# Side-chain swaps in a minibinder against a HIPK1-like kinase

## The starting design

The starting design was a 66-residue minibinder that laid two helices and an N-terminal loop across a mostly helical surface. Its target was a sequence from homeodomain-interacting protein kinase 1-like of Thalassophryne amazonica, possibly a single domain.

Target sequence: MNFEPLPTSNLHAVVQQMATALLHLETLGVIHCDIKPQNIMVVDNIQQPLKVKLTDFGLAQHISEPPSFAGTLCYQAPEVFLGLAYSEEIDMWSLGVSMAELALGVSLYPGDHSYDIMKFIVDTQGLPPDYLLRLGPETSHYFNRRRIDGHDTWTLKTPALVQMETGHKFCDTRQVMLTSLEDIMQYF

Starting binder: MKEFNSPEEALEYFRRYWRKAYAKTKFPGKTWDDLTEEEREELEEEMKERLTMHELIVFKLFNPPQ

Predicted complex (target, then binder):
């Protein structure tokens, strides 16, 4: 899903208005669960600053409900892939990925398979926090665990290993090759 | 409705939001206010790693290239 990068002034308006939306959801105890650029709708493009709203609450959950693990892969937080009992933080992750996409004009983590997206996350941000890896029921689908002197060391499975174990062939369709999140700055 | 007037204000909101969510996930049954100083320091370090994308975008939007 490609589009032209949003101008800086419009990005400012979108970030500010989406942060406001997340604040409101927090007060209601609601997780949207599917934040992505397609669900950030332009309401009126003649106002300054640009006016947008968050839409499509079809997957939204109250924080007291069990996780559904539904949503759009490209925007999902690592906790979701790891099978953790996540909370509101997944919307913040999805907003960050969405804002990066609006800034770049291309998907940050394009893919149809959770391993590919996890690899892109690790390539740009490094390993998820250790406690997520230790507690995640699905962690072993993505990471090797090596215990040395009572200390866990985690490494991402190689594409070759994943292909051998699952048959999935790693697919990299990224149009922007980032080795760190700081690399995004060169596109502003 | 609350609006943000500076990048520092928006960034502090994101950090506060993460603190609340992460405390609940990492320490079930606790909130940020229930944590020891050591537990808070641990979360702040981990939170920094998770917020970098938001920090870069928010900072850039309020401080355009020179």
């Amino acid at each position: 899903m490609n589009f032209e990068p949003l101008p800086t002034s419009n990005l400012h308006a979108v970030v500010q208005q989406m942060a406001t939306a997340l604040l409101h959801l927090e007060t209601l105890g609601v997780i949207h669960c599917d934040i992505k650029p397609q669900n950030i709708m332009v309401v009126d493009n003649i106002q300054q600053p640009l006016k947008v709203k968050l839409t499509d609450f079809g997957l939204a959950q109250h924080i007291s409900e069990p996780p559904s693990f539904a949503g759009t892969l490209c925007y999902q937080a690592p906790e979701v892939f790891l099978g953790l009992a996540y909370s509101e933080e997944i919307d913040m992750w999805s907003l960050g990925v969405s804002m990066a996409e609006l800034a770049l004009g291309v998907s940050l983590y394009p893919g149809d398979h959770s391993y590919d997206i996890m690899k892109f996350i690790v390539d740009t941000q490094g390993l998820p926090p250790d406690y997520l890896l230790r507690l995640g029921p699905e962690t072993s689908h993505y990471f090797n665990r090596r215990r040395i002197d009572g200390h866990d060391t985690w490494t991402l499975k190689t594409p070759a290993l994943v292909q051998m174990e699952t048959g999935h062939k790693f697919c990299d369709t990224r149009q922007v090759m980032l080795t760190s999140l700081e690399d995004i700055m060169q596109y502003f | 409705m609350k609006e943000f007037n500076s990048p520092e204000e928006a960034l502090e909101y994101f950090r506060r939001y993460w603190r609340k969510a992460y405390a609940k996930t990492k320490f079930p049954g606790k909130t940020w206010d229930d944590l020891t100083e050591e537990e808070r320091e641990e979360l702040e370090e981990e939170m920094k790693e998770r917020l970098t994308m938001h920090e870069l975008i928010v900072f850039k939007l309020f401080n355009p290239p020179q």

Binder helix 1 ran from target Ala19 and Leu23 past Met92 to the acidic Glu26, Glu88 and Glu89. Helix 2 covered a largely nonpolar target patch including Gly96, Ala100, Leu181 and Met185, and ended against target Leu11, His12 and Val15. The binder's N-terminal loop lay beside target Ala19 and Leu23.

Every structure here was predicted, and every binding outcome was inferred from those models without measurement. A script chose the swaps, and each step was compared with the baseline, the best design up to that point.

## Step 1: K20R

Binder Lys20, in helix 1, formed a salt bridge with target Glu26. The swap to arginine was favored by the calculation and entered the baseline. Arg20 kept the bridge and also rested against Glu26, while binder Tyr17 gained contact with target Leu22 and Leu23. The broad guanidinium group probably offered more contact surface with the same charge.

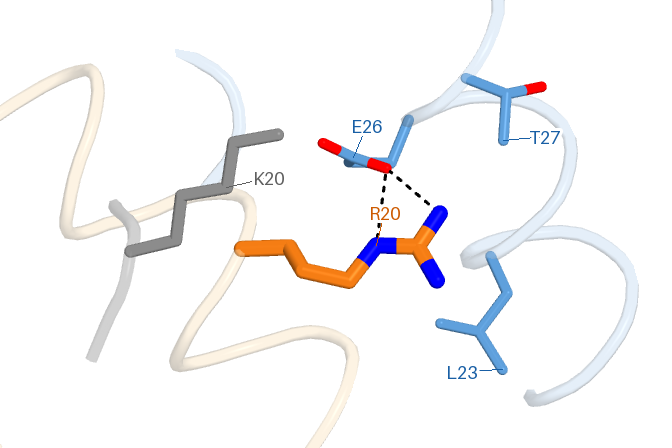
K20R with target Leu23, Glu26 and Thr27; close-ups show the old side chain in gray, the new in orange and target residues in blue. In every panel, a dashed line is a polar contact in that particular model; the text follows the consensus of the predictions, so the two can differ.

## Step 2: E49Q

In helix 2, binder Glu49 only grazed target Gln125. With glutamine there, the modelled interaction got much stronger, and the swap was carried forward. Gln49 hydrogen-bonded to the backbone of target Gln125 and Leu127. An amide can donate hydrogen bonds to backbone carbonyls, which a charged carboxylate cannot, and this likely explained the gain.

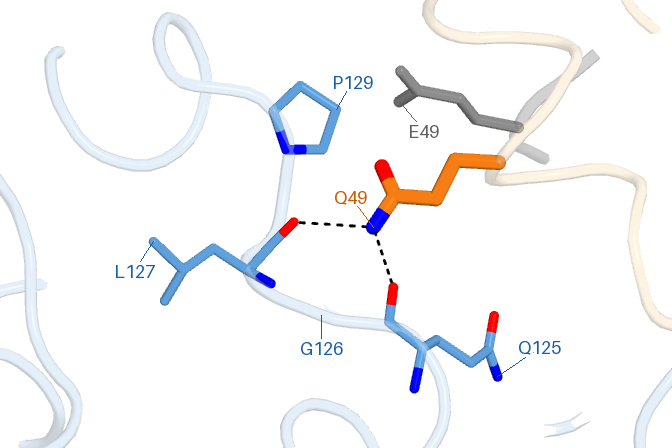
E49Q beside target Gln125, Gly126, Leu127 and Pro129.

## Step 3: T52V and L56T

Binder Thr52 and Leu56, in helix 2, both touched target Leu181, and Leu56 also reached Ile184 and Met185. The pair of swaps was predicted to weaken binding greatly and was dropped. Val52 still met Leu181, but Thr56 merely brushed target Leu181 and Glu182. Lost nonpolar contact at position 56 seemed the likelier cause, although neither swap was tested alone.

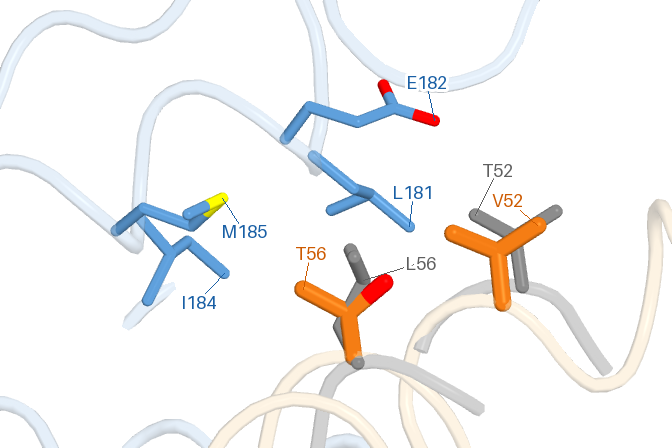
L56T and T52V with target Leu181, Glu182, Ile184 and Met185.

## Step 4: Y17V

Binder Tyr17, in helix 1, lay among target Leu22, Glu26, Glu88 and Met92 and hydrogen-bonded to the Glu88 backbone. The calculation strongly disfavored valine, so tyrosine stayed. Val17 touched target Glu88, Glu89 and Met92, but the hydrogen bond was gone and the binder shifted. A short side chain without a hydroxyl apparently could not span these target helices.

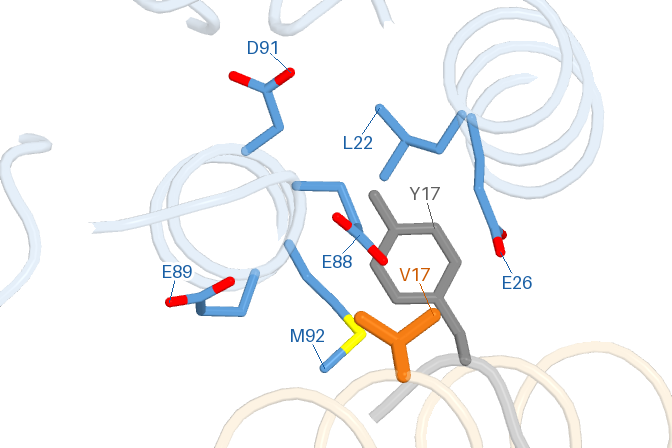
Y17V among target Leu22, Glu26, Glu88, Glu89 and Met92.

## Step 5: R50Q

From helix 2, binder Arg50 made a salt bridge to target Glu79 and leaned on Trp93. Glutamine was predicted to be highly damaging and was discarded. The variant could not be placed reliably on the target, leaving its contacts unknown. Losing arginine's charge and reach was a plausible cause.

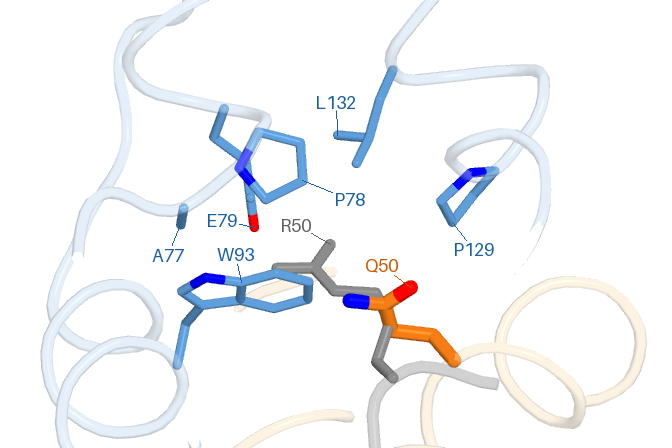
R50Q near target Glu79, Trp93 and Pro129.

## Step 6: E3A and L61D

Binder Glu3, in the loop, hardly reached target Gln16, whereas Leu61, in helix 2, nestled against target Leu11, His12 and Val15. The modelled interaction became much weaker, and neither swap was kept. Ala3 skimmed target Thr20, and Asp61 had only a glancing contact with target Thr8. A carboxylate probably suited leucine's nonpolar site poorly, though the paired swaps left the blame uncertain.

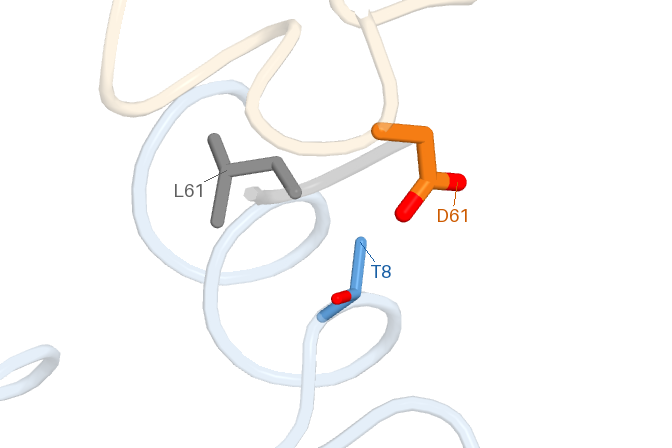
L61D near target Thr8, with the old binder overlaid on the new pose.

## Step 7: F4I

In the binder loop, Phe4 covered target Val15, Gln16 and Ala19. Isoleucine was heavily disfavored by the calculation, and the baseline stood. Ile4 sat against target Ala19 and Thr20, making a backbone hydrogen bond with Thr20, while the backbone bond from binder Lys2 moved from target Thr20 to His24. Without the ring, the loop seemed to slide along the target helix.

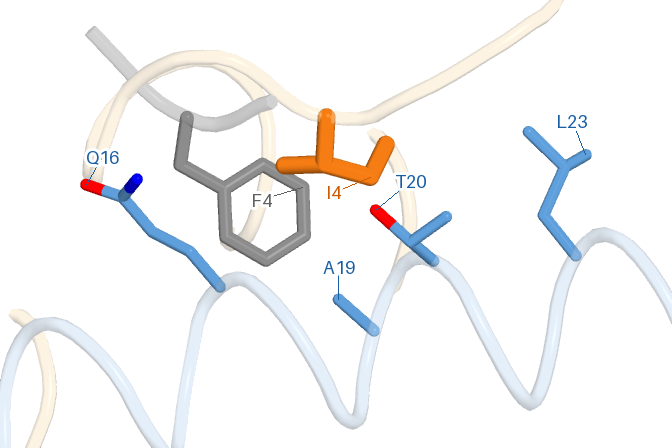
F4I with target Gln16, Ala19, Thr20 and Leu23, the old binder superimposed on the new pose.

## Step 8: E3M

Binder Glu3, with its faint contact to target Gln16, was now changed alone. Methionine was predicted to be tolerated, with about the same standing as the baseline, and was not adopted. Met3 lay against target Ala19 and Thr20, but binder Lys2 lost its backbone hydrogen bond to Thr20. The gain and loss may have cancelled.

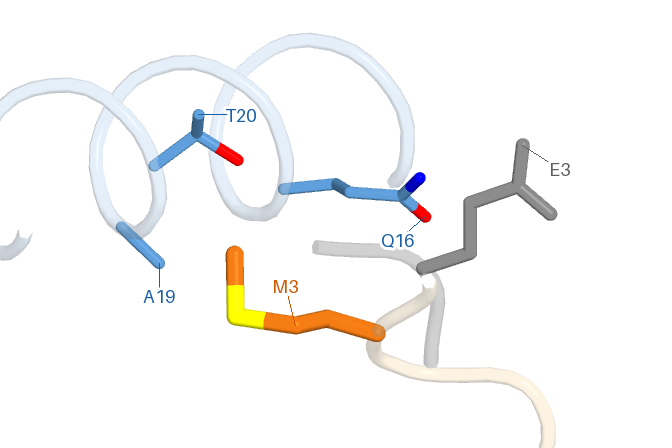
E3M beside target Gln16, Ala19 and Thr20.

## Step 9: I57M

Binder Ile57, in helix 2, rested on target Met99. Methionine was predicted to weaken binding sharply, so isoleucine remained. Met57 kept that contact and reached target Ala103 and Phe188, yet binder Arg50, Leu56 and Phe59 lost contact with target Trp93, Ile184 and Met185, respectively. The longer side chain may have unsettled its neighbors along the helix.

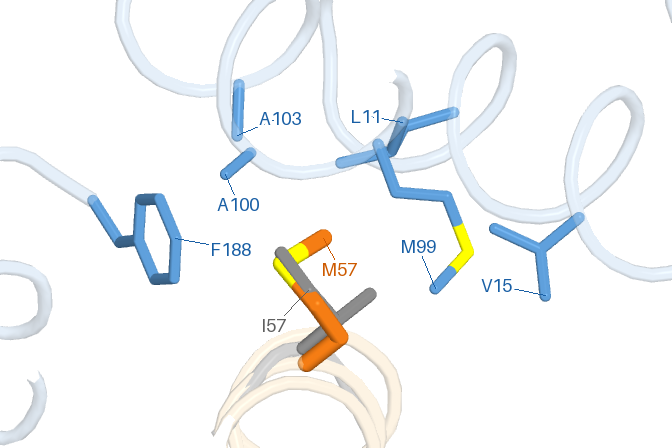
I57M with target Met99, Ala100, Ala103 and Phe188.

## Step 10: L61Q

This swap changed only binder Leu61, the partner of target Leu11, His12 and Val15. The modelled interaction got far weaker, and leucine was retained. Gln61 touched only His12. Even an uncharged polar group apparently could not replace leucine's fit against the nonpolar side chains.

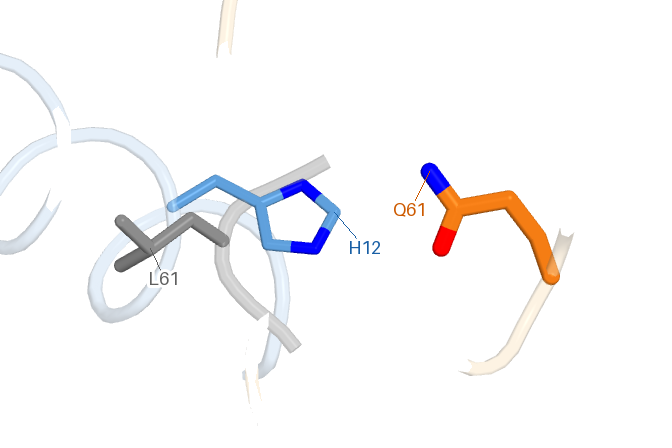
L61Q beside target His12, with the old binder overlaid on the new pose.

## Step 11: L56D

Binder Leu56 sat against target Leu181, Ile184 and Met185. Aspartate was predicted to be severely damaging and was set aside. No dependable bound arrangement emerged, so there were no new contacts to read. Burying a negative charge on this greasy patch, close to target Glu182, would likely be costly.

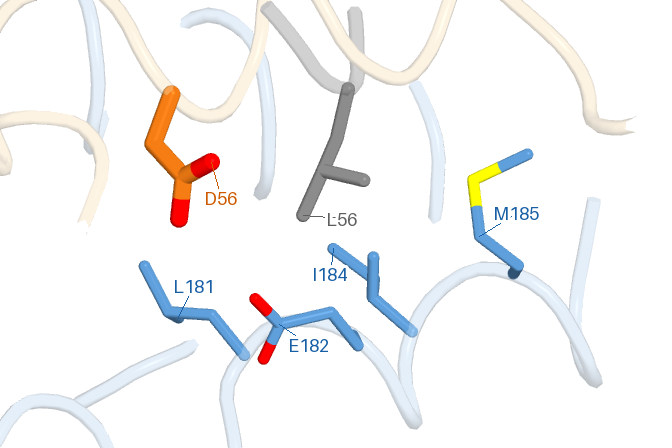
L56D with target Leu181, Glu182, Ile184 and Met185, the variant overlaid on the earlier design's pose.

## Step 12: K2Q and A21V

Binder Lys2 hydrogen-bonded through its backbone to target Thr20, and Ala21, in helix 1, touched target Glu88 and Glu89. The calculation strongly disfavored the combination, and both swaps were dropped. Gln2 kept the bond and added contact with target Ala19, Thr20 and Leu23, while Val21 kept alanine's partners. However, binder Tyr17, Tyr22 and Thr25 lost contacts along target Ser87 to Glu89. Valine's bulk may have wedged that region apart, but its effect was not isolated.

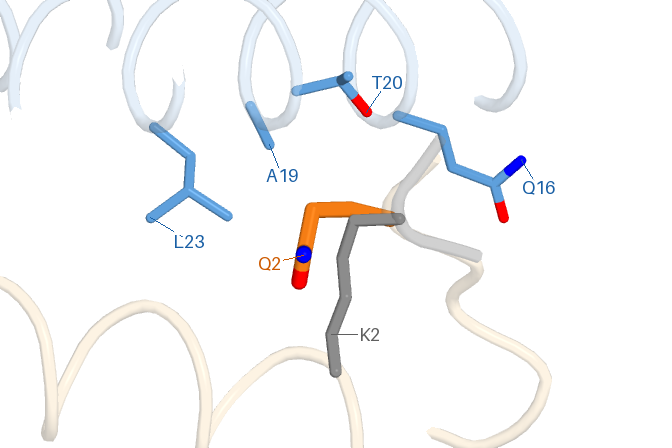
K2Q near target Gln16, Ala19, Thr20 and Leu23.

## Step 13: Y13F and M53L

Binder Tyr13, in helix 1, touched target Ala19 and hydrogen-bonded to its backbone. Binder Met53, in helix 2, contacted target Gly96, Ala100, Leu108 and Leu181. Together the swaps were predicted to strengthen binding, and both joined the baseline. Phe13 gave up the hydrogen bond and lay on target Ala19 and Leu23, while Leu53 exchanged target Leu108 for Val97. Either could have improved the nonpolar fit, so the credit could not be assigned.

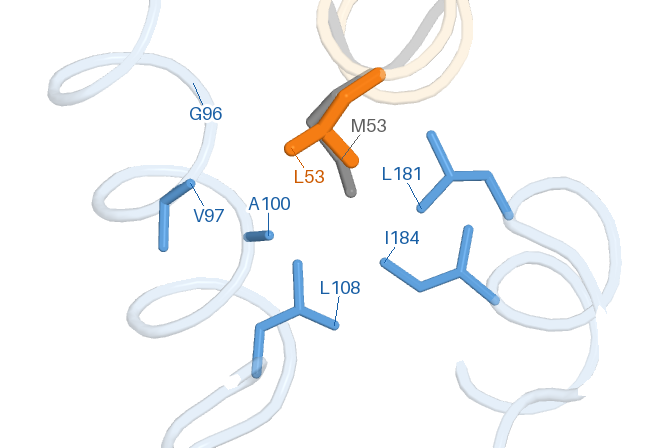
M53L among target Gly96, Val97, Ala100, Leu108 and Leu181.

## Step 14: K26L and H54L

Binder Lys26, in helix 1, leaned on target Tyr131. Binder His54, in helix 2, touched target Met92 and Gly96 and hydrogen-bonded to the Met92 backbone. With both changed to leucine, the modelled interaction weakened greatly, and the baseline held. Leu26 still met Tyr131, and Leu54 added target Leu95 but lost the hydrogen bond, while the binder changed position. That bond may have helped locate helix 2, although K26L could also have contributed.

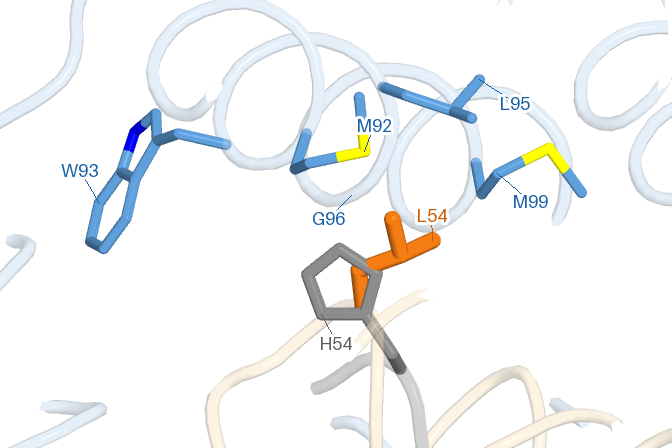
H54L with target Met92, Leu95 and Gly96.

## Step 15: F4L

Binder Phe4 still covered target Val15, Gln16 and Ala19, and its backbone now hydrogen-bonded to target His12 and Gln16. Leucine was predicted to be very damaging and was not kept. Leu4 moved to target Ala19, Thr20 and Leu23, with a backbone bond to Thr20. The displacement resembled that seen with isoleucine, suggesting that the ring's shape mattered beyond simple hydrophobicity.

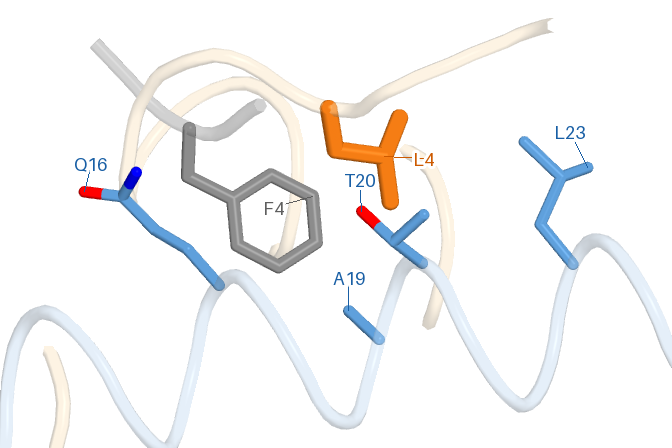
F4L with target Gln16, Ala19, Thr20 and Leu23, the old binder superimposed on the new pose.

## Step 16: F59H

Late in helix 2, binder Phe59 touched target Met185. Histidine left predicted binding essentially unchanged, and the baseline kept phenylalanine. His59 met the same methionine, so either ring seemed able to supply this contact.

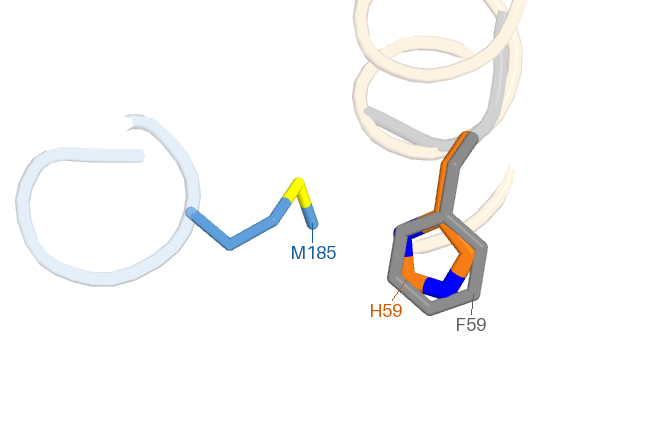
F59H beside target Met185.

## Step 17: W18E and L61F

Binder Trp18, in helix 1, lay against target Glu89, and binder Leu61 occupied its site on target Leu11, His12 and Val15. These swaps were strongly disfavored by the calculation and were discarded. Glu18 touched target Met92 instead, while Phe61 met target Leu11 and Ala103 but left His12 and Val15. Repulsion from Glu89, an oversized ring at position 61, or both could have been responsible.

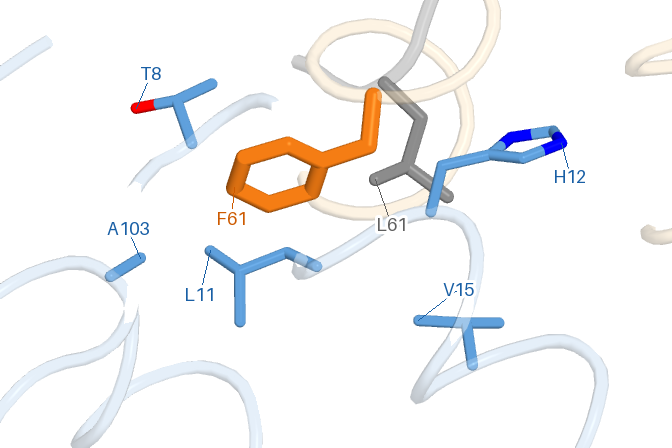
L61F among target Leu11, His12, Val15 and Ala103.

## Step 18: E46D and F62M

In helix 2, binder Glu46 touched target Pro129, and binder Phe62 rested on target His12. The pair was predicted to weaken binding and was not carried forward. Asp46 still reached Pro129, but Met62 found no consistent partner, and binder Lys2 and Phe4 lost backbone hydrogen bonds. Removing the ring beside His12 may have loosened this region, though an effect of E46D could not be excluded.

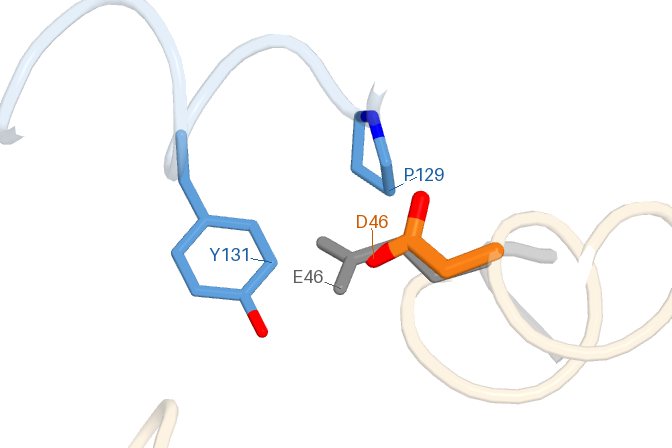
E46D near target Pro129 and Tyr131.

## The final design

The best design was the baseline from step 13, carrying Y13F, K20R, E49Q and M53L. It was predicted to bind much more strongly than the start, and its interface was modelled with confidence.

Final binder: MKEFNSPEEALEFFRRYWRRAYAKTKFPGKTWDDLTEEEREELEEEMKQRLTLHELIVFKLFNPPQ

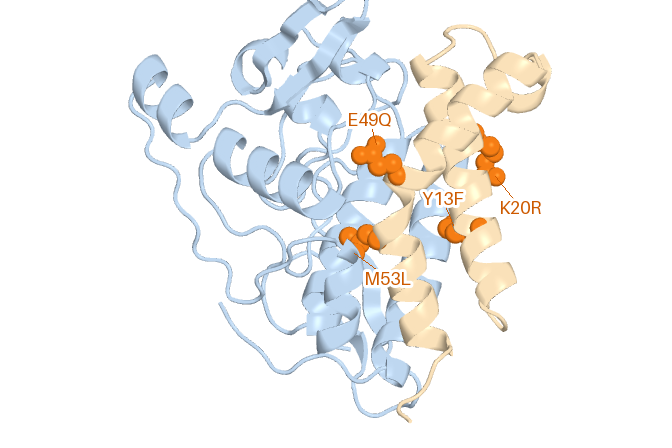
The whole final complex, with the target pale blue, the binder pale orange and the side chains changed by Y13F, K20R, E49Q and M53L as orange spheres.

## What this target wants from a binder

The predictions favored closely fitted aliphatic side chains on binder helix 2: Leu56 against target Leu181, Ile184 and Met185, Ile57 against target Met99, and Leu61 against target Leu11 and Val15. Binder Leu53 and Phe13 were favored as a pair. Aromatic residues were preferred at binder position 4, over target Val15 to Ala19, and at position 17, where tyrosine also bonded to the target Glu88 backbone.

Around this core, the predictions favored binder arginines at positions 20 and 50, facing target Glu26 and Glu79, and glutamine at 49 as a donor to the target's loop backbone. Binder His54 may be worth keeping for its hydrogen bond, although it was never changed alone. Binder positions 3 and 59 tolerated methionine and histidine, respectively.

The calculations argued against polar or charged groups at binder positions 56 and 61, removing the rings at 4 and 17, and neutralizing Arg50. Extra reach also called for caution, since methionine at 57 touched more of the target yet greatly weakened the modelled interaction.